User: A methionine sits in a short loop amid the helices of this site on a gammaproteobacterial UDP-N-acetylglucosamine kinase. How does a nanobody meet that surface?

Target: MITVIAGVNGAGKSSVIGSWLRDNGGEYFNPDEATQRLRKQEATMSLDEANATAWQIGFDQLSKAIDEGASYTFETTLGGNSITNKLHESIEKGRQVSLFYCGLASVDLHVQRVAARVQRGGHDIPSEKIRQRFESSIANLVTLVPACYQVLVFDNSAPLRDDKPSPVKLLHLIEGQFRQAPSPDIPEWAKPIAGAALRRVYPDS

Starting nanobody: EVQLVESGGGLVQTGDSLRLSCAASGSIYSNGPKAWFRQAPGKQRELVARVFNSDFTEYADFAKVRFTISRDTAKQTVYLQMSSLRPEDTAVYYCAVLYQFKYYWGQGTQVTVSS

Here is the predicted structure of the unmutated complex.
Amino acid sequence: MITVIAGVNGAGKSSVIGSWLRDNGGEYFNPDEATQRLRKQEATMSLDEANATAWQIGFDQLSKAIDEGASYTFETTLGGNSITNKLHESIEKGRQVSLFYCGLASVDLHVQRVAARVQRGGHDIPSEKIRQRFESSIANLVTLVPACYQVLVFDNSAPLRDDKPSPVKLLHLIEGQFRQAPSPDIPEWAKPIAGAALRRVYPDS
Amino acid sequence: EVQLVESGGGLVQTGDSLRLSCAASGSIYSNGPKAWFRQAPGKQRELVARVFNSDFTEYADFAKVRFTISRDTAKQTVYLQMSSLRPEDTAVYYCAVLYQFKYYWGQGTQVTVSS
């Protein structure tokens, strides 16, 4: 099983999904934690190069797990082509992919939450990169929905309460069947994903 | 596995230039930053220079002007061009690759700079 914790910067994927996995005894590759570990180990390594190196470590671990038929769990923005292509390769090799996607209603909300994270010592990301990832991650998820073993989509737009998220589950697809179908009032940002899920479940509709 | 073999070390005079080479083999060579480290007698091993897959380079302060790291991806080789060598550059020079949070080291090549 390949398990993907996905969402654009600021979505809260670590606090919504990552912490739940760890509270239940699971482990996963977190690129931000890998970056921090590299910078502790390599005091002279710049932030940008630590980020790039952390990404490569995670990508190599994913590639190895796919090749060996091993289980692997990792965080990604899903905004780039390399991870998406690797997940498609995994499915073509007969691996199961479970994808947990955490999204926000707008690019502006992502930017706002990244800014709050930076004030607490987190990573800063240019607004234009967030916008590009917002659009590309949804497009990438749409391509994966037809073939994933499991897809679970959350909206985490609600304000944090005591630094805790209040996510709303928008849809849950397992083995090509809905455990929870999208409602007619699903947020605008999630409509392409819901459309892909509906086409998978009801291909002649 | 990664195997790293340094070459090009030797005895030189103050002011000379020397080019170190590191030949790498193994399936993981291209997946991480490559570096040169050095260790003088009685000293701790220290970073000299590092090159990333982006071709971005980092140098220790003592190396920034006088040394150049480069790579040839086709040959799986990393180079250290050293210029204006000084007696304090005398050390064993190690090639290294950073993979999965660990450095993999070559055996080292001795550089000795006489006055």
């Amino acid at each position: 099983m390949i398990t993907v914790i996905a969402g654009v910067n600021g979505a809260g994927k670590s606090s919504v999904i990552g912490s739940w996995l760890r509270d239940n005894g699971g482990e996963y590759f977190n690129p931000d934690e890998a970056t921090q570990r590299l910078r502790k180990q390599e005091a002279t390594m710049s932030l940008d190069e630590a980020n790039a190196t952390a990404w490569q470590i995670g990508f190599d671990q994913l590639s190895k797990a796919i090749d060996e038929g091993a289980s692997y769990t990792f965080e990604t923005t899903l905004g780039g082509n390399s991870i998406t292509n690797k997940l498609h390769e995994s499915i073509e090799k007969g691996r199961q992919v479970s994808l947990f996607y955490c999204g926000l209603a707008s690019v502006d909300l992502h930017v706002q939450r990244v800014a709050a994270r930076v004030q607490r010592g987190g990573h800063d990301i240019p607004s234009e990169k967030i916008r590009q990832r917002f659009e590309s991650s949804i497009a990438n998820l749409v391509t994966l929905v037809p073939a994933c073993y499991q897809v679970l989509v959350f909206d985490n737009s609600a304000p944090l309460r005591d630094d805790k998220p209040s996510p709303v589950k928008l849809l849950h697809l397992i083995e090509g069947q809905f455990r929870q179908a999208p409602s007619p009032d699903i947020p605008e940002w999630a409509k392409p994903i819901a459309g892909a899920a509906l086409r998978r479940v009801y291909p002649d509709s | 596995e990664v195997q790293l073999v340094e070459s090009g070390g030797g005895l030189v005079q103050t002011g000379d230039s020397l080019r170190l080479s590191c030949a790498a083999s193994g399936s993981i060579y291209s997946n991480g930053p490559k570096a040169w480290f050095r260790q003088a007698p009685g000293k701790q091993r220290e970073l000299v220079a590092r090159v990333f897959n982006s071709d971005f380079t980092e140098y220790a302060d003592f190396a920034k002007v006088r040394f150049t790291i480069s790579r040839d991806t086709a040959k799986q080789t990393v180079y250290l061009q050293m210029s204006s060598l000084r007696p304090e550059d005398t050390a064993v020079y190690y090639c290294a690759v950073l993979y999965q949070f660990k450095y993999y080291w070559g055996q080292g090549t001795q550089v000795t700079v006489s006055s």

Advisor: All structures here are models, and every effect on binding is a prediction drawn from them. Numbering runs sequentially along each chain, with no antibody scheme.

The methionine is the target's Met45, and the binder's CDR2 lies against it and the nearby Glu49. CDR1 touches the target's Thr53 and Asp60, while CDR3 reaches a stretch that includes Leu38, Glu42, Ile57 and Gln61. Each mutant is compared with the parent, meaning the best design so far.

User: Is the effect of L98Y on affinity positive, negative, or null?

Advisor: Strongly negative, by prediction. The binder's Leu98, in CDR3, only grazes the target's Leu38, Gln41, Met45 and Thr53. With tyrosine there, the complex cannot be modelled reliably. The gap may be too small for a ring, though the contacts cannot confirm that. The starting design remains the parent.

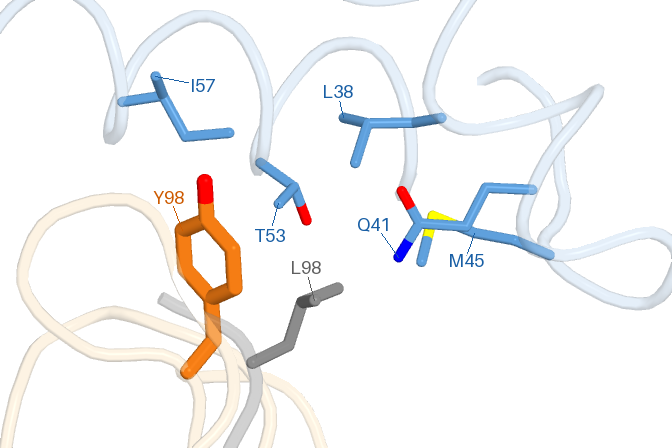
L98Y overlaid on the parent's pose near the target's Leu38, Gln41, Met45 and Thr53, with the old side chain gray, the new one orange and target residues blue. These views use one predicted model apiece and draw its polar contacts as dashes; the text follows the consensus of the predictions, so the two can differ.

User: Briefly: G32Y+E58K and binding?

Advisor: The pair is predicted to improve it. In CDR1, the binder's Gly32 has no lasting contact, whereas Tyr32 lies against the target's Gln56, Ile57 and Asp60 and hydrogen-bonds to Asp60. In CDR2, Lys58 rests on the target's Thr44, replacing Glu58's hydrogen bond to the Ser46 backbone.

Nearby, the binder's Arg50 gains a salt bridge to the target's Glu49 and packs against Met45, while the binder's Phe52 and Ser54 let go of Glu49. Added ring surface and a charge better suited to an acidic region could both help, so neither edit gets sole credit. This mutant becomes the parent.

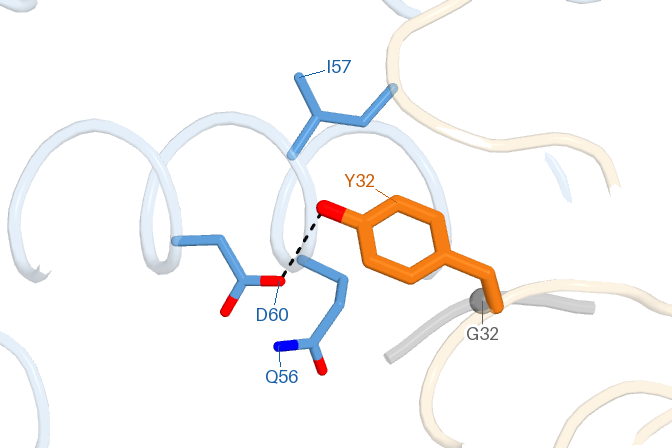
G32Y beside the target's Gln56, Ile57 and Asp60.

User: Evaluate the effect of F52L on the binder's affinity for the target.

Advisor: Predicted affinity increases. In the parent, the binder's Phe52 in CDR2 leans on the target's Ala52 and Thr53. Leu52 sits against Glu49 instead, and the binder's Phe56 loses touch with Ala52. A smaller hydrophobic side chain may fit this helix more comfortably, although the contacts show no obvious gain. F52L joins G32Y+E58K in the parent.

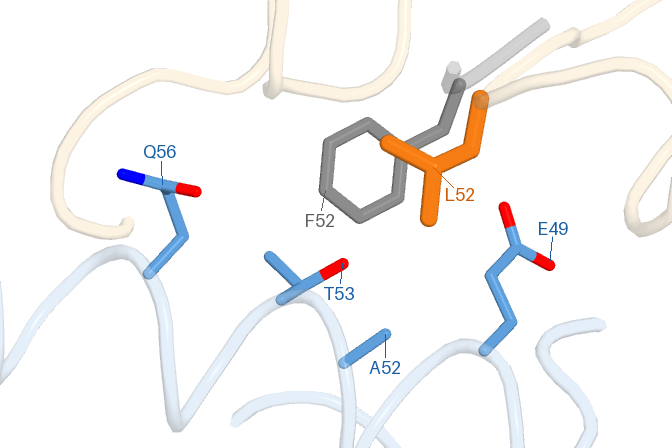
F52L near the target's Glu49, Ala52 and Thr53.

User: Is Q100G+F101L positive, negative, or null for affinity?

Advisor: The prediction is strongly negative. In CDR3, the binder's Gln100 lies along the target's Ile57 and hydrogen-bonds to its backbone and to Gln61, and glycine keeps none of this. The binder's Phe101 nestles among the target's Ala34, Arg37, Leu38 and Ile57, with a backbone hydrogen bond to Gln41. Leucine retains all but Ile57. The binder's Tyr32 also loses its hydrogen bonds. This mutant cannot apportion the blame, and the parent stays.

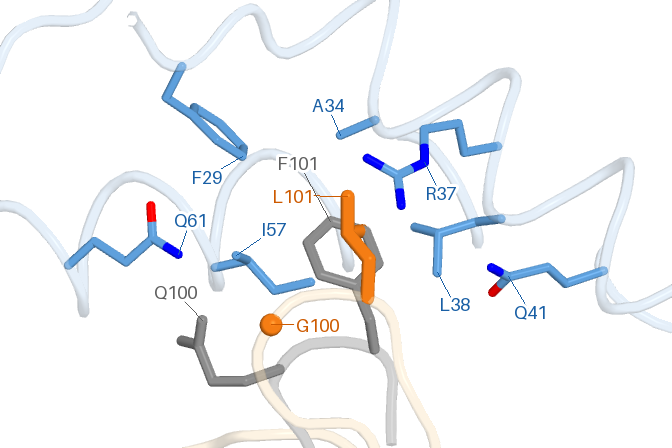
Q100G+F101L among the target's Ala34, Arg37, Leu38, Ile57 and Gln61.

User: Briefly: F101L alone and binding?

Advisor: It severely impairs predicted binding. Leu101 still reaches the target's Arg37, Leu38 and Ile57, but loses Ala34 and the backbone bond to Gln41. The binder's Gln100 also releases the Ile57 backbone, and a new contact between the binder's Leu98 and the target's Leu38 does not compensate. The broad phenylalanine ring probably fills this hollow and steadies CDR3 in a way leucine cannot. The parent keeps Phe101.

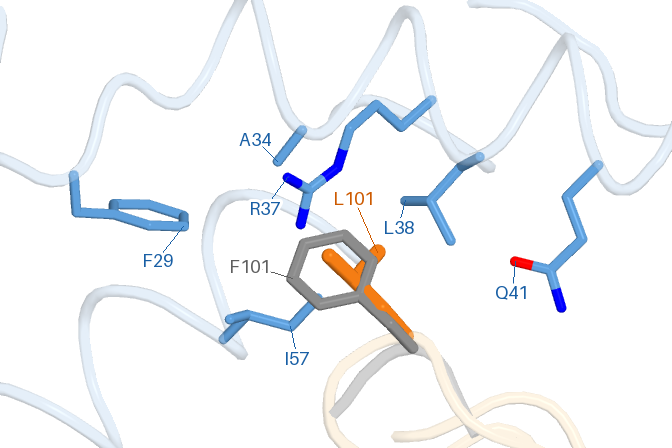
F101L facing the target's Ala34, Arg37, Leu38, Gln41 and Ile57.

User: Evaluate the effect of F101L+K102E on affinity.

Advisor: Computed affinity decreases sharply. The binder's Lys102, also in CDR3, has no persistent target contact in the parent, and the mutant yields no trustworthy binding pose to compare. An extra negative charge might be unwelcome near this acidic surface, but F101L is damaging enough alone that the role of K102E stays unclear. Neither is kept.

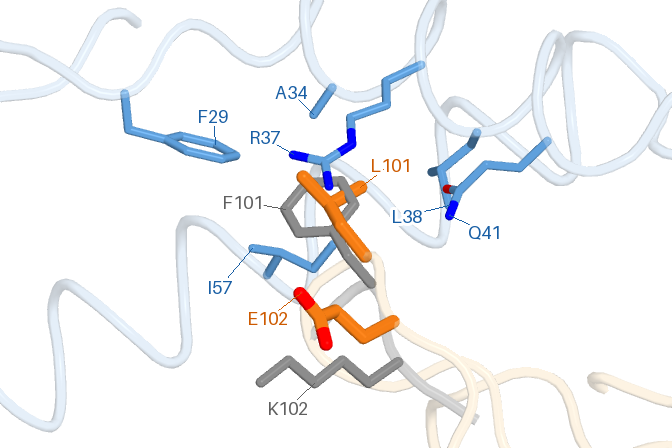
F101L+K102E, with the target's Ala34, Arg37, Leu38 and Ile57.

User: Does F56R have a positive, negative, or null effect?

Advisor: A strongly negative one on predicted affinity. The binder's Phe56, in CDR2, covers the target's Asp48 and Glu49. Arginine touches Asp48 and forms a salt bridge with it, but gives up Glu49. An exposed salt bridge competes with water, and here it seems a poor trade for a flat ring lying across both side chains. The parent is unchanged.

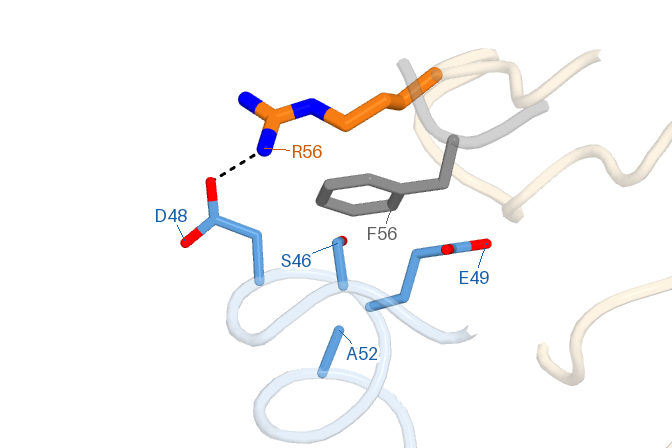
F56R next to the target's Asp48 and Glu49.

User: Briefly: Q100N and binding?

Advisor: It is expected to impair it. Asparagine keeps the amide of the binder's Gln100 but is one carbon shorter. It merely brushes the target's Ile57 and Gln61, without the hydrogen bonds to either. That suggests reach matters as well as chemistry, and Gln100 stays.

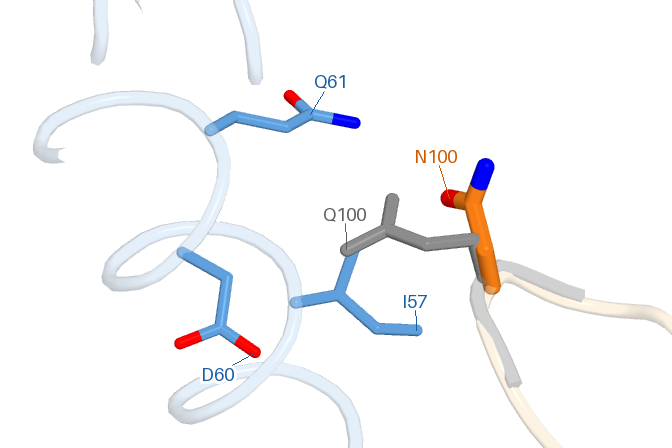
Q100N near the target's Ile57 and Gln61.

User: Evaluate what P33L does to affinity.

Advisor: Modelled affinity decreases. The binder's Pro33, in CDR1, sits against the target's Thr53, while leucine makes only faint contact with Met45 and Glu49. The binder's Asn31 and Tyr32 loosen their hold on the target's Gln56, and Lys58 leaves Thr44. New contacts from the binder's Tyr29 and Phe56, to the target's Lys64 and Ala52 respectively, do not make up for this. Proline's compact, rigid ring probably helps position the loop, and the parent retains it.

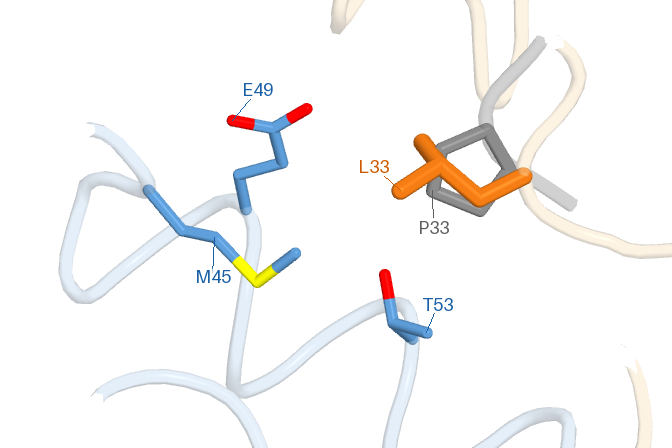
P33L near the target's Met45, Glu49 and Thr53.

User: And P33L+F101L: positive, negative, or null?

Advisor: Strongly negative in the predictions. The binder gives up both the proline against the target's Thr53 and the ring in the hollow by Leu38, and no dependable pose emerges. There are no new contacts to interpret, but the result agrees with the cost of each edit alone. The parent stands.

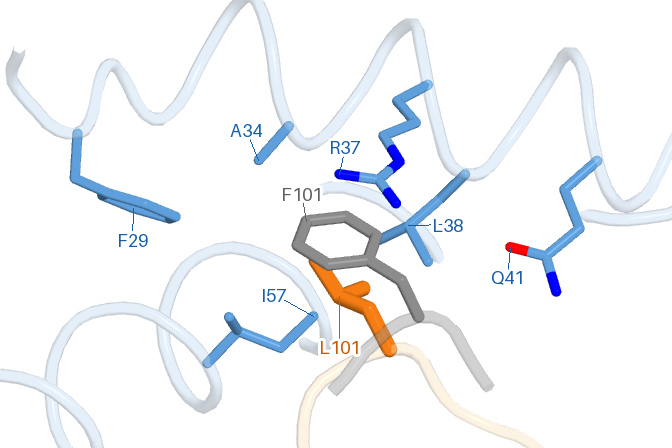
F101L from P33L+F101L, overlaid on the parent's pose by the target's Ala34, Arg37, Leu38 and Ile57.

User: Briefly: N31L+P33L and binding?

Advisor: Predicted binding suffers badly. The binder's Asn31 rests on the target's Gln56, whereas Leu31 finds no stable partner, and Leu33 again leaves Thr53. The binder's Tyr32 loses its bond to the Gln56 backbone, and Gln100 comes away from Ile57. The binder's Tyr29 picks up the target's Ser63, Lys64 and Asp67, apparently to little benefit. The drop exceeds that of P33L alone, so N31L seems to add harm, at least in this pairing. Both are dropped.

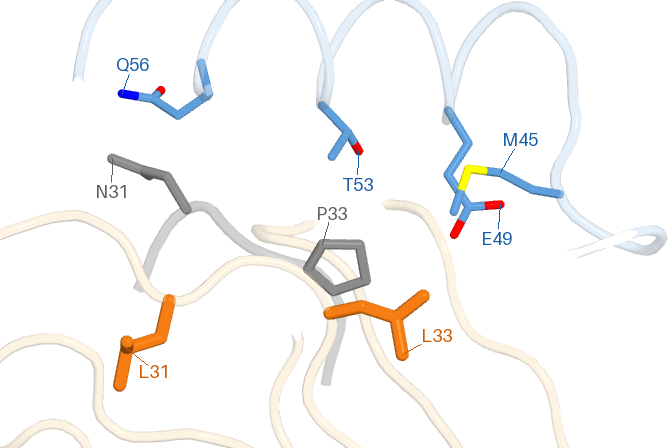
N31L+P33L with the target's Met45, Glu49, Thr53 and Gln56.

User: Evaluate the effect of Q100G by itself.

Advisor: Expected affinity decreases. With no side chain, the binder's Gly100 only skims the target's Leu38 and Ile57, and the hydrogen bonds to Ile57 and Gln61 vanish. The neighboring Phe101 also loses its backbone bond to the target's Gln41. As with asparagine, the likely problem is lost reach, perhaps compounded by a floppier loop. The parent keeps glutamine.

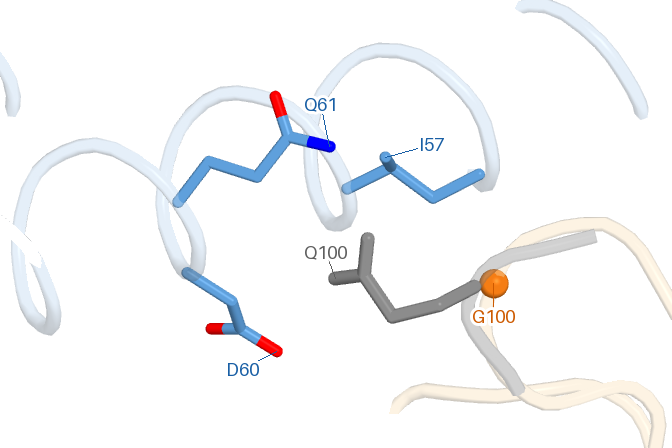
Q100G beside the target's Ile57 and Gln61.

User: Is the effect of F56T+F101L positive, negative, or null?

Advisor: It is computed to be strongly negative. The binder's Thr56 abandons the target's Asp48 and Glu49 and only glances off Gln56, while Leu101 holds Ala34, Arg37 and Leu38 but loses Ile57 and Gln41. The binder shifts position: its Leu52 moves onto the target's Thr53 and Gln56, its Ser54 bonds to Asp60, and its Asn31 and Tyr32 leave Gln56. Removing rings at both ends of the interface may let it slide, though the share due to F56T is unknown. The parent is retained.

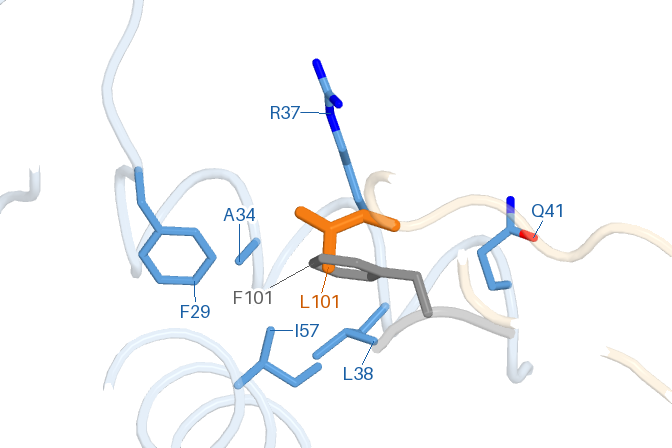
F101L from F56T+F101L, near the target's Ala34, Arg37, Leu38 and Ile57.

User: Briefly: S30T+F56S and binding?

Advisor: The models point to a severe impairment. Binder position 30, in CDR1, makes no consistent target contact as serine or threonine. Ser56 loses the packing that Phe56 has against the target's Asp48 and Glu49, and gains nothing. The missing ring is the likelier cause, in line with F56R, but S30T is not tested separately. Neither edit is carried forward.

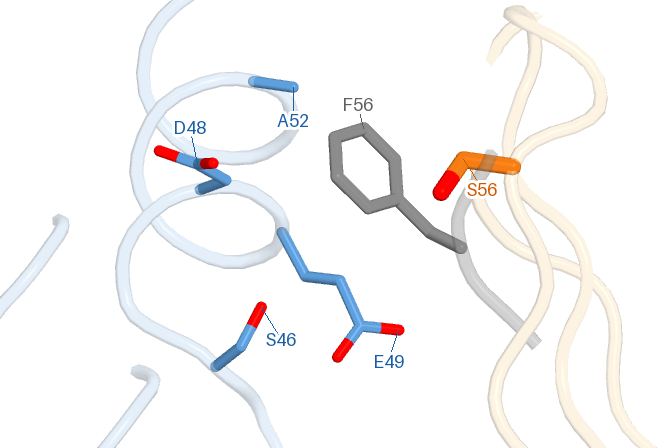
F56S from S30T+F56S, by the target's Asp48 and Glu49.

User: Evaluate the effect of Y32F on affinity.

Advisor: There is no discernible effect on predicted affinity. The binder's Phe32 lies against the target's Gln56, Ile57 and Asp60 just as tyrosine does, but without the hydrogen bonds to Asp60 and the Gln56 backbone. Meanwhile the binder's Tyr99 hydrogen-bonds to the target's Asp60 and Lys64. Either the ring matters more than its hydroxyl, or Tyr99 offsets the loss. With no gain, the parent keeps Tyr32.

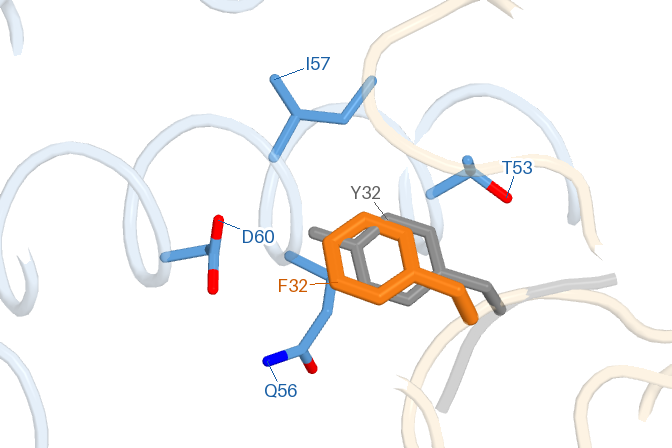
Y32F against the target's Gln56, Ile57 and Asp60.

User: Which design comes out best overall?

Advisor: The one carrying G32Y+F52L+E58K. It has a confidently modelled interface and is predicted to bind far better than the starting nanobody.

Its sequence: EVQLVESGGGLVQTGDSLRLSCAASGSIYSNYPKAWFRQAPGKQRELVARVLNSDFTKYADFAKVRFTISRDTAKQTVYLQMSSLRPEDTAVYYCAVLYQFKYYWGQGTQVTVSS

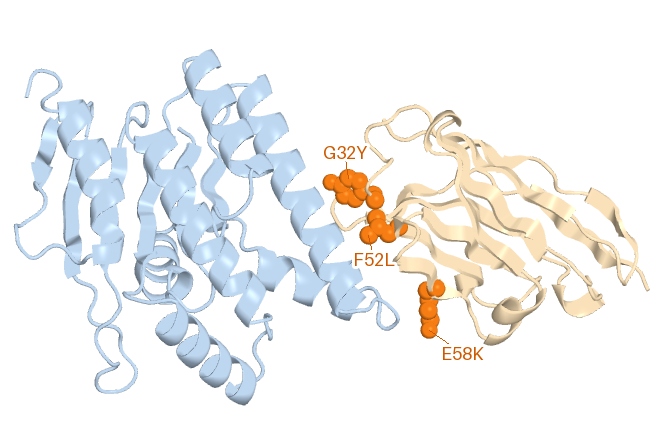
The final complex, with the target pale blue, the binder pale orange and the side chains that differ from the start as orange spheres.

User: So what does this target want from a binder?

Advisor: The predictions favor well-placed aromatic rings: the binder's Phe101 in the hollow formed by the target's Ala34, Arg37, Leu38 and Ile57, Phe56 across Asp48 and Glu49, and tyrosine or phenylalanine at binder position 32 against Gln56, Ile57 and Asp60. Binder position 100 suits an amide long enough to reach the target's Ile57 backbone and Gln61. Position 33 prefers proline to leucine, and position 52 prefers leucine to phenylalanine.

Around the target's Met45 loop, the favored design has Arg50 bridging Glu42 and Glu49, Tyr103 bonding to Glu42 and Lys58 resting on Thr44, though none of these is tested alone.

The models argue against tyrosine at binder position 98, shortening Gln100, putting leucines at both 31 and 33, and giving up the ring at 101 or 56, even when the latter buys a salt bridge.